Scientist: The target is a bacterial DUF2849 domain-containing protein: MTTEKGKALTANRLDDGLVVFLTRSGDWSPRIDDAAVAQEAEAASALEARGHAAEAGNLVTDAYLIDVERVDGRVRPSHIRERIRTLGPTVRTDLGKQAEGAGGGFQATAP

The starting minibinder is: SAAEVYRKLERVYELSEELMRLARRQGLTEGIAGIYRQDGRDAREFLEANGPESPDARELVDDVLDIFEKRAAARRRR

All structures and outcomes here are computed predictions, unconfirmed by experiment.

The first variant puts isoleucine in place of Phe46, which grazes target Ile84, and lysine in place of Arg75, which hydrogen-bonds to target Thr61 and salt-bridges Asp62. What happens?

Colleague: It ranks lower than the start. No reliable pose emerges, so contacts cannot explain why.

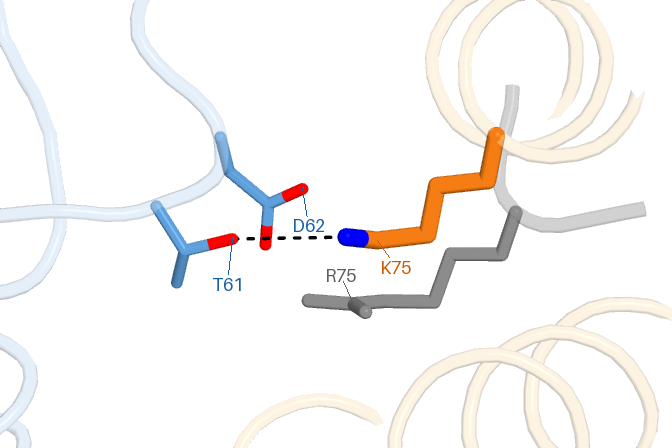
Lysine (orange) in place of binder Arg75 (gray), with target Thr61 and Asp62 (blue). Here and below, any dashes link polar atoms that lie close in one sampled model; the description keeps to bonds found in a majority of the models.

Scientist: What about tyrosine in place of Leu60, which rests against target Ile80, Arg81 and Ile84, and threonine in place of Val64, which touches that arginine?

Colleague: This far outperforms the start in silico and becomes the baseline. The pose shifts, Tyr60 keeps those neighbours, and Thr64 hydrogen-bonds to target Arg81. Giving the arginine a polar partner may help, though this variant isolates neither substitution.

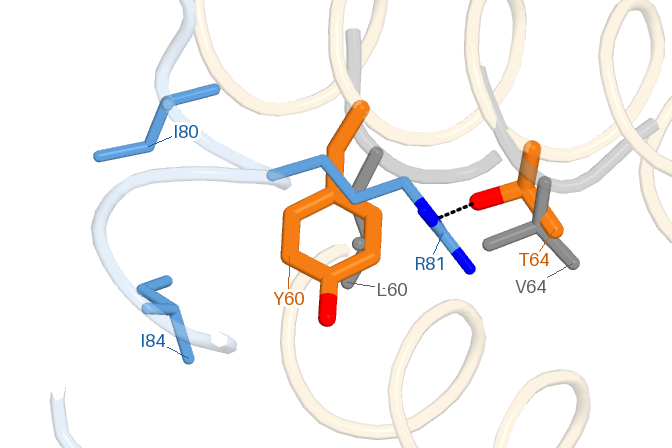
Binder Tyr60 and Thr64 substitutions, with target Ile80, Arg81 and Ile84.

Scientist: And arginine in place of that Tyr60, with glycine in place of Asp56, which brushes target Ile80?

Colleague: It ranks far lower, without a dependable pose. Arginine may repel target Arg81, and glycine may loosen the helix.

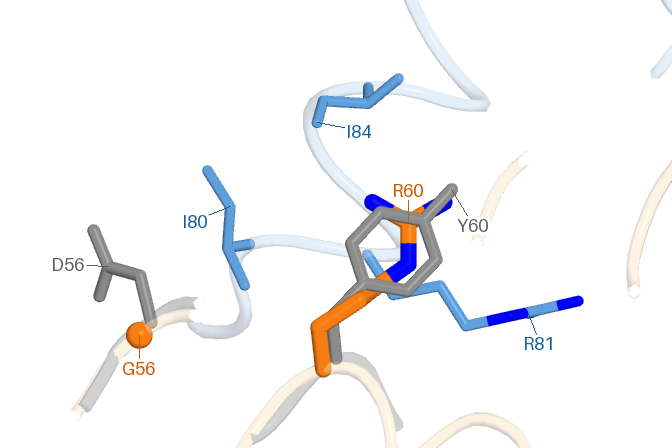
Binder Arg60 and Gly56 substitutions overlaid on the earlier pose, with target Ile80, Arg81 and Ile84.

Scientist: Suppose glutamate goes in place of Asp39, which salt-bridges target Arg81 and Arg85, and leucine in place of Tyr60?

Colleague: The ranking hardly moves, so the baseline stays. Glu39 keeps both bridges and Leu60 still meets target Arg81 and Ile84, probably preserving the essential chemistry.

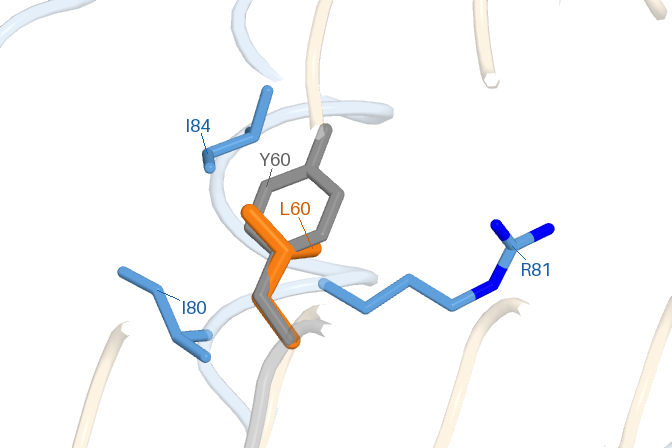
Leucine in place of Tyr60, with target Ile80, Arg81 and Ile84.

Scientist: How about valine in place of Arg78, which pairs with target Glu55?

Colleague: That underperforms in silico. The pose shifts and valine finds no lasting contact, suggesting the charge pair helps.

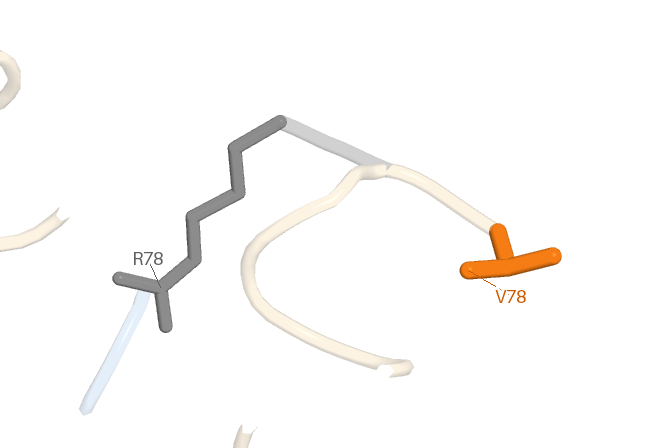
Valine in place of Arg78, with the old binder overlaid on the new pose.

Scientist: What of methionine in place of Tyr13, which lacks stable target contact, and serine in place of Ile35, which lies against target Asn12 and Gly17?

Colleague: It ranks higher, and both substitutions join the baseline. Ser35 only skims those residues, while binder Thr29 gains target Asp15 and a hydrogen bond to Leu14's backbone. A smaller side chain may let the binder resettle, but Met13 could contribute.

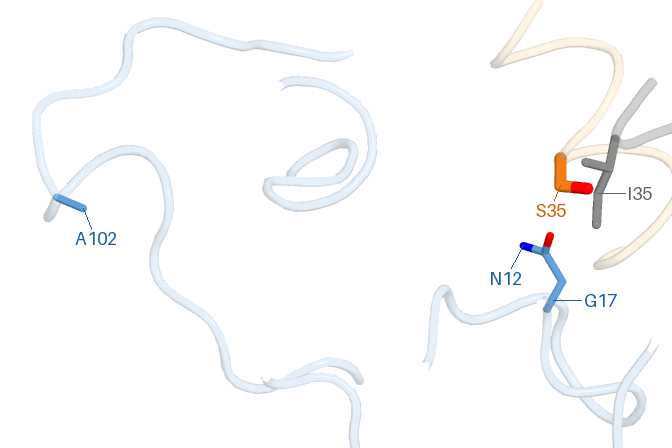
Serine in place of Ile35, with target Asn12 and Gly17.

Scientist: Next is glutamate in place of both Ile32, nestled against target Asn12, Leu14 and Thr61, and Arg75, the partner of target Thr61 and Asp62.

Colleague: The variant ranks far lower. It docks differently, with Glu32 retaining only target Leu14 and Glu75 near target Glu55. Lost packing and charge repulsion are plausible causes.

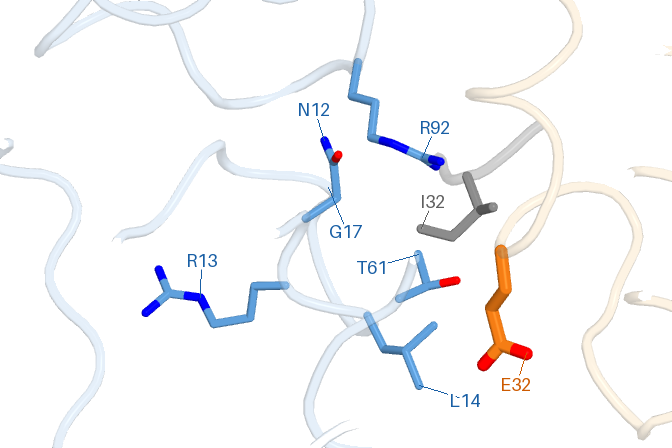
Glutamate in place of Ile32, with target Asn12, Leu14 and Thr61.

Scientist: And tyrosine in place of Asp42, which grazes target Ile84, plus histidine in place of Glu45, which has no regular partner?

Colleague: Together they underperform in silico. Tyr42 leans on target Arg92 and Leu95, and His45 brushes that leucine. Removing acids near an arginine may outweigh the added packing.

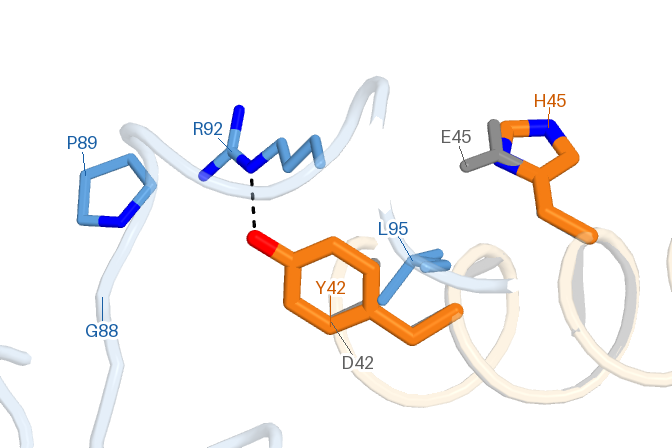
Binder Tyr42 and His45 substitutions, with the old binder overlaid, near target Arg92 and Leu95.

Scientist: What does tyrosine in place of Ile32 do alone, beside target Asn12, Leu14 and Thr61?

Colleague: It ranks far lower. Tyr32 hydrogen-bonds to target Asp62 but loses Leu14 as the pose shifts, so this spot seems to suit a smaller aliphatic group.

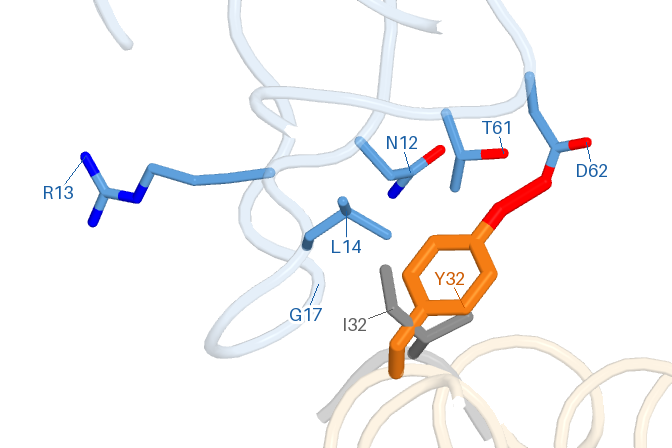
Tyrosine in place of Ile32, with target Leu14, Thr61 and Asp62.

Scientist: Consider asparagine in place of the unpartnered Glu45, and threonine in place of Arg75, which holds target Thr61 and Asp62.

Colleague: In silico, it underperforms by a wide margin. Neither new residue keeps a target contact, and threonine is probably too short, besides lacking arginine's charge.

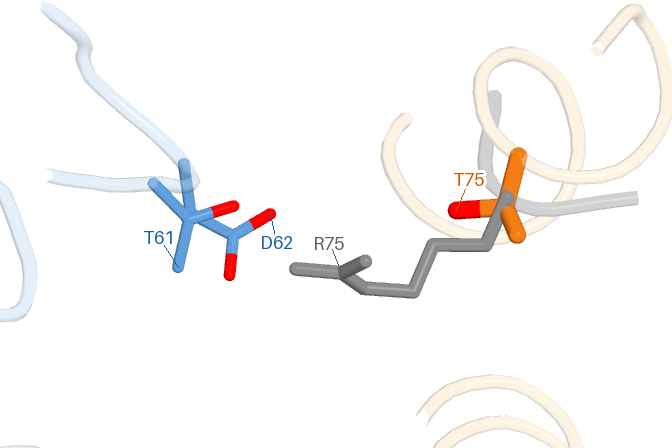
Threonine in place of Arg75, with target Thr61 and Asp62.

Scientist: What about tyrosine in place of Leu28 and tryptophan in place of Asp42, which skim target Leu14 and Ile84 respectively?

Colleague: The pair ranks lower. Tyr28 meets target Leu14 and Thr61, and Trp42 meets target Arg92 and Leu95, but binder Thr29 loses target Asp15. Again, bulk may be a poor trade for the acid.

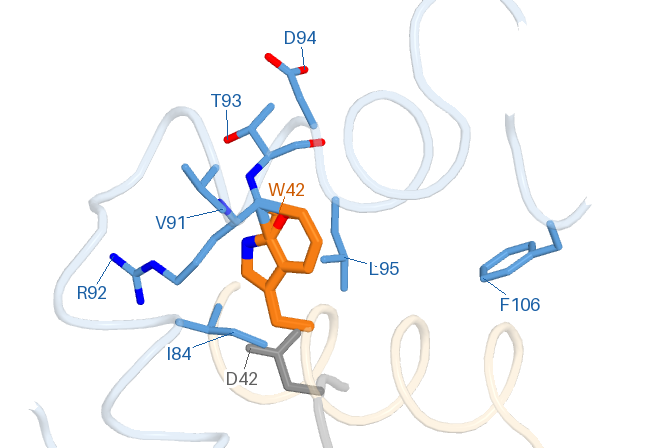
Tryptophan in place of Asp42, with target Ile84, Arg92 and Leu95.

Scientist: And lysine in place of Thr29, which contacts target Leu14 and Asp15, with valine in place of Ile32, beside target Asn12, Leu14 and Thr61?

Colleague: It ranks about level, leaving the baseline unchanged. Lys29 keeps target Asp15 without the backbone hydrogen bond. Val32 retains target Leu14 and Thr61, apparently enough hydrophobic packing.

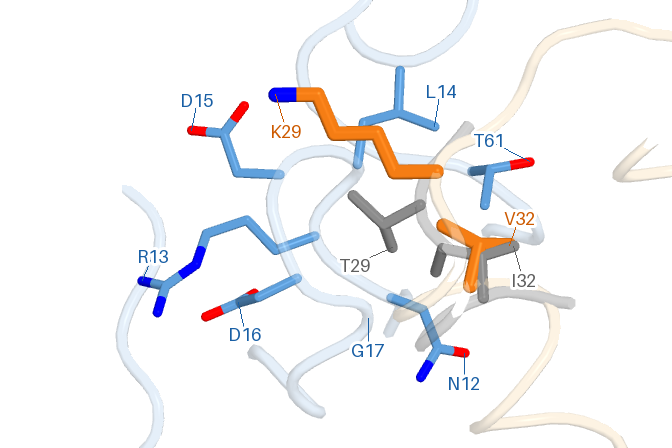
Binder Val32 and Lys29 substitutions, with target Leu14, Asp15 and Thr61.

Scientist: Suppose tyrosine goes in place of Gly31, which lightly touches target Asp16, Gly17 and Arg92, and alanine in place of the salt-bridging Arg75?

Colleague: That ranks lower. Tyr31 settles against target Asp15 and Asp16, but Ala75 loses target Thr61 and Asp62, possibly the greater cost.

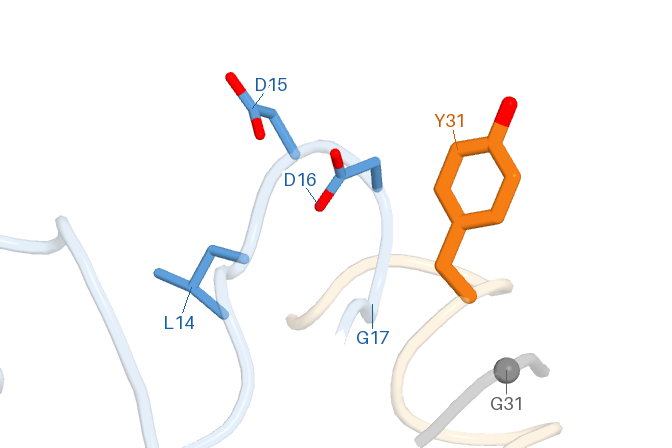
Tyrosine in place of Gly31, with target Asp15 and Asp16.

Scientist: How about leucine in place of that same Arg75, with lysine in place of Arg41, which lacks a consistent target contact?

Colleague: It underperforms in silico. Neither engages the target, again pointing to the loss of Arg75's polar contacts.

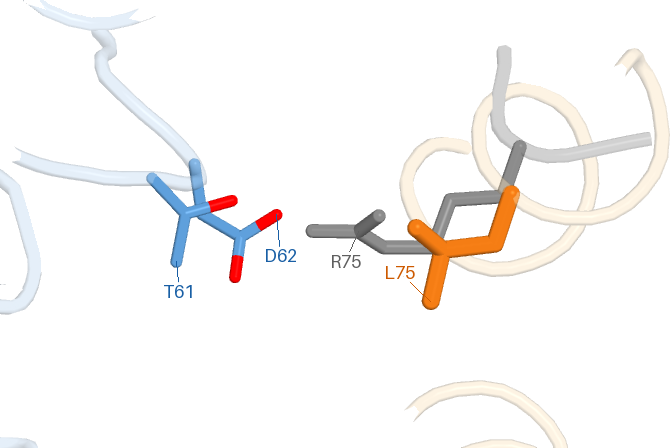
Leucine in place of Arg75, with target Thr61 and Asp62.

Scientist: Then tryptophan in place of Thr29, beside target Leu14 and Asp15, and serine in place of the unpartnered Glu45?

Colleague: The variant ranks lower. Trp29 moves onto target Asp16 and Gly17, and binder Glu59 loses its hydrogen bond to target His79. The large ring may nudge the whole binder aside.

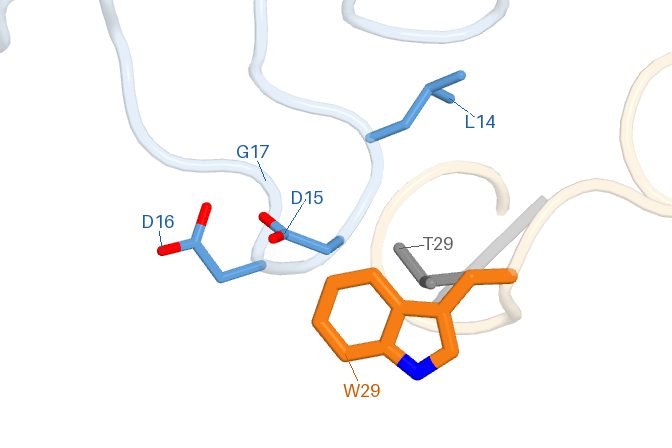
Tryptophan in place of Thr29, with target Leu14 through Gly17.

Scientist: What of glutamine in place of Arg71, which salt-bridges target Asp62 and sits near target Arg81?

Colleague: It outperforms the baseline in silico and is carried forward. Gln71 still rests on target Asp62, and binder Asp39 gains a salt bridge to target Arg85. Relieving repulsion between arginines probably outweighs the lost charge pair.

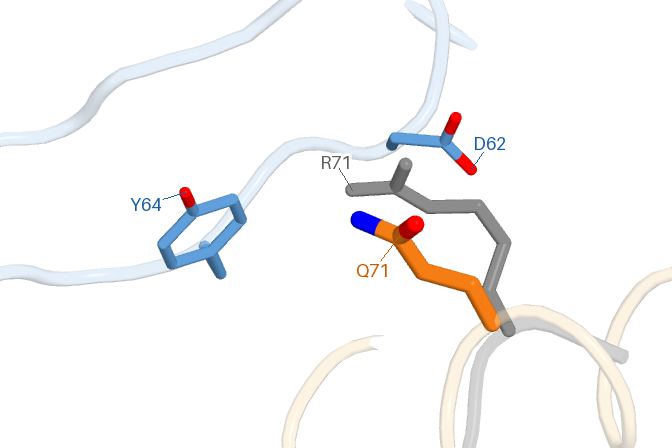
Glutamine in place of Arg71, with target Asp62 and Tyr64.

Scientist: And glutamate in place of Gly31, which grazes target Asp16 and Gly17, plus tyrosine in place of Ala49, which has no stable partner?

Colleague: This ranks far lower. Tyr49 reaches target Gly96, but Glu31 brushes target Asp16 and binder Thr29 loses its contacts. The target's acidic loop may repel glutamate, though either substitution could be responsible.

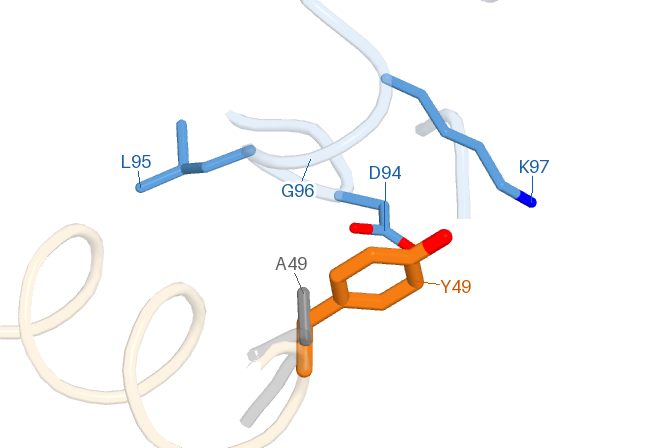
Tyrosine in place of Ala49, with target Leu95 and Gly96.

Scientist: What about leucine alone in place of Tyr60, which lies against target Ile80, Arg81 and Ile84?

Colleague: The ranking is essentially unchanged, and Tyr60 stays. Leucine keeps target Arg81 and Ile84. The ring seems dispensable, which suggests Thr64 supplies much of their joint gain.

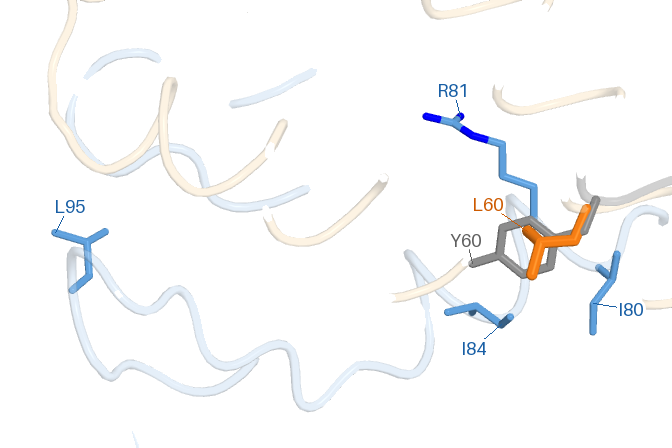
Leucine in place of Tyr60, with target Ile80, Arg81 and Ile84.

Scientist: Which design is best overall?

Colleague: The one carrying Met13, Ser35, Tyr60, Thr64 and Gln71, which ranks far higher than the start and has a confidently predicted interface: SAAEVYRKLERVMELSEELMRLARRQGLTEGIAGSYRQDGRDAREFLEANGPESPDAREYVDDTLDIFEKQAAARRRR

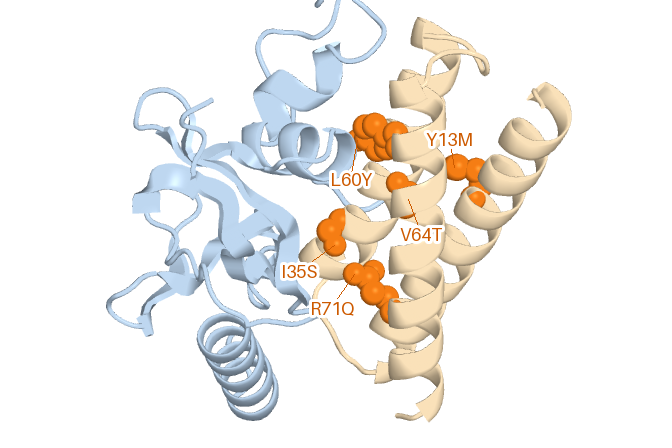
The final complex, with target pale blue, binder pale orange and substituted side chains as orange spheres.

Scientist: So what does this target want from a binder?

Colleague: The predictions favor acidic or neutral polar partners around its arginines. Binder Asp39 bridges target Arg81, Arg85 and Arg92, binder Asp42 also pairs with Arg92, and binder Thr64 hydrogen-bonds to Arg81. Charge preference is local: the binder does better with neutral Gln71, yet with positive Arg75 facing target Thr61 and Asp62.

They also favor isoleucine or valine at binder position 32 against target Leu14, and tyrosine or leucine at 60 against target Ile84. Small residues seem to suit binder positions 31 and 35.

They disfavor tyrosine at binder position 32 and valine at 78. Judging from paired substitutions, they also argue against replacing Arg75, and against glutamate at 31 or 32, arginine at 60, and large aromatics at 29 or 42, even where these add contacts.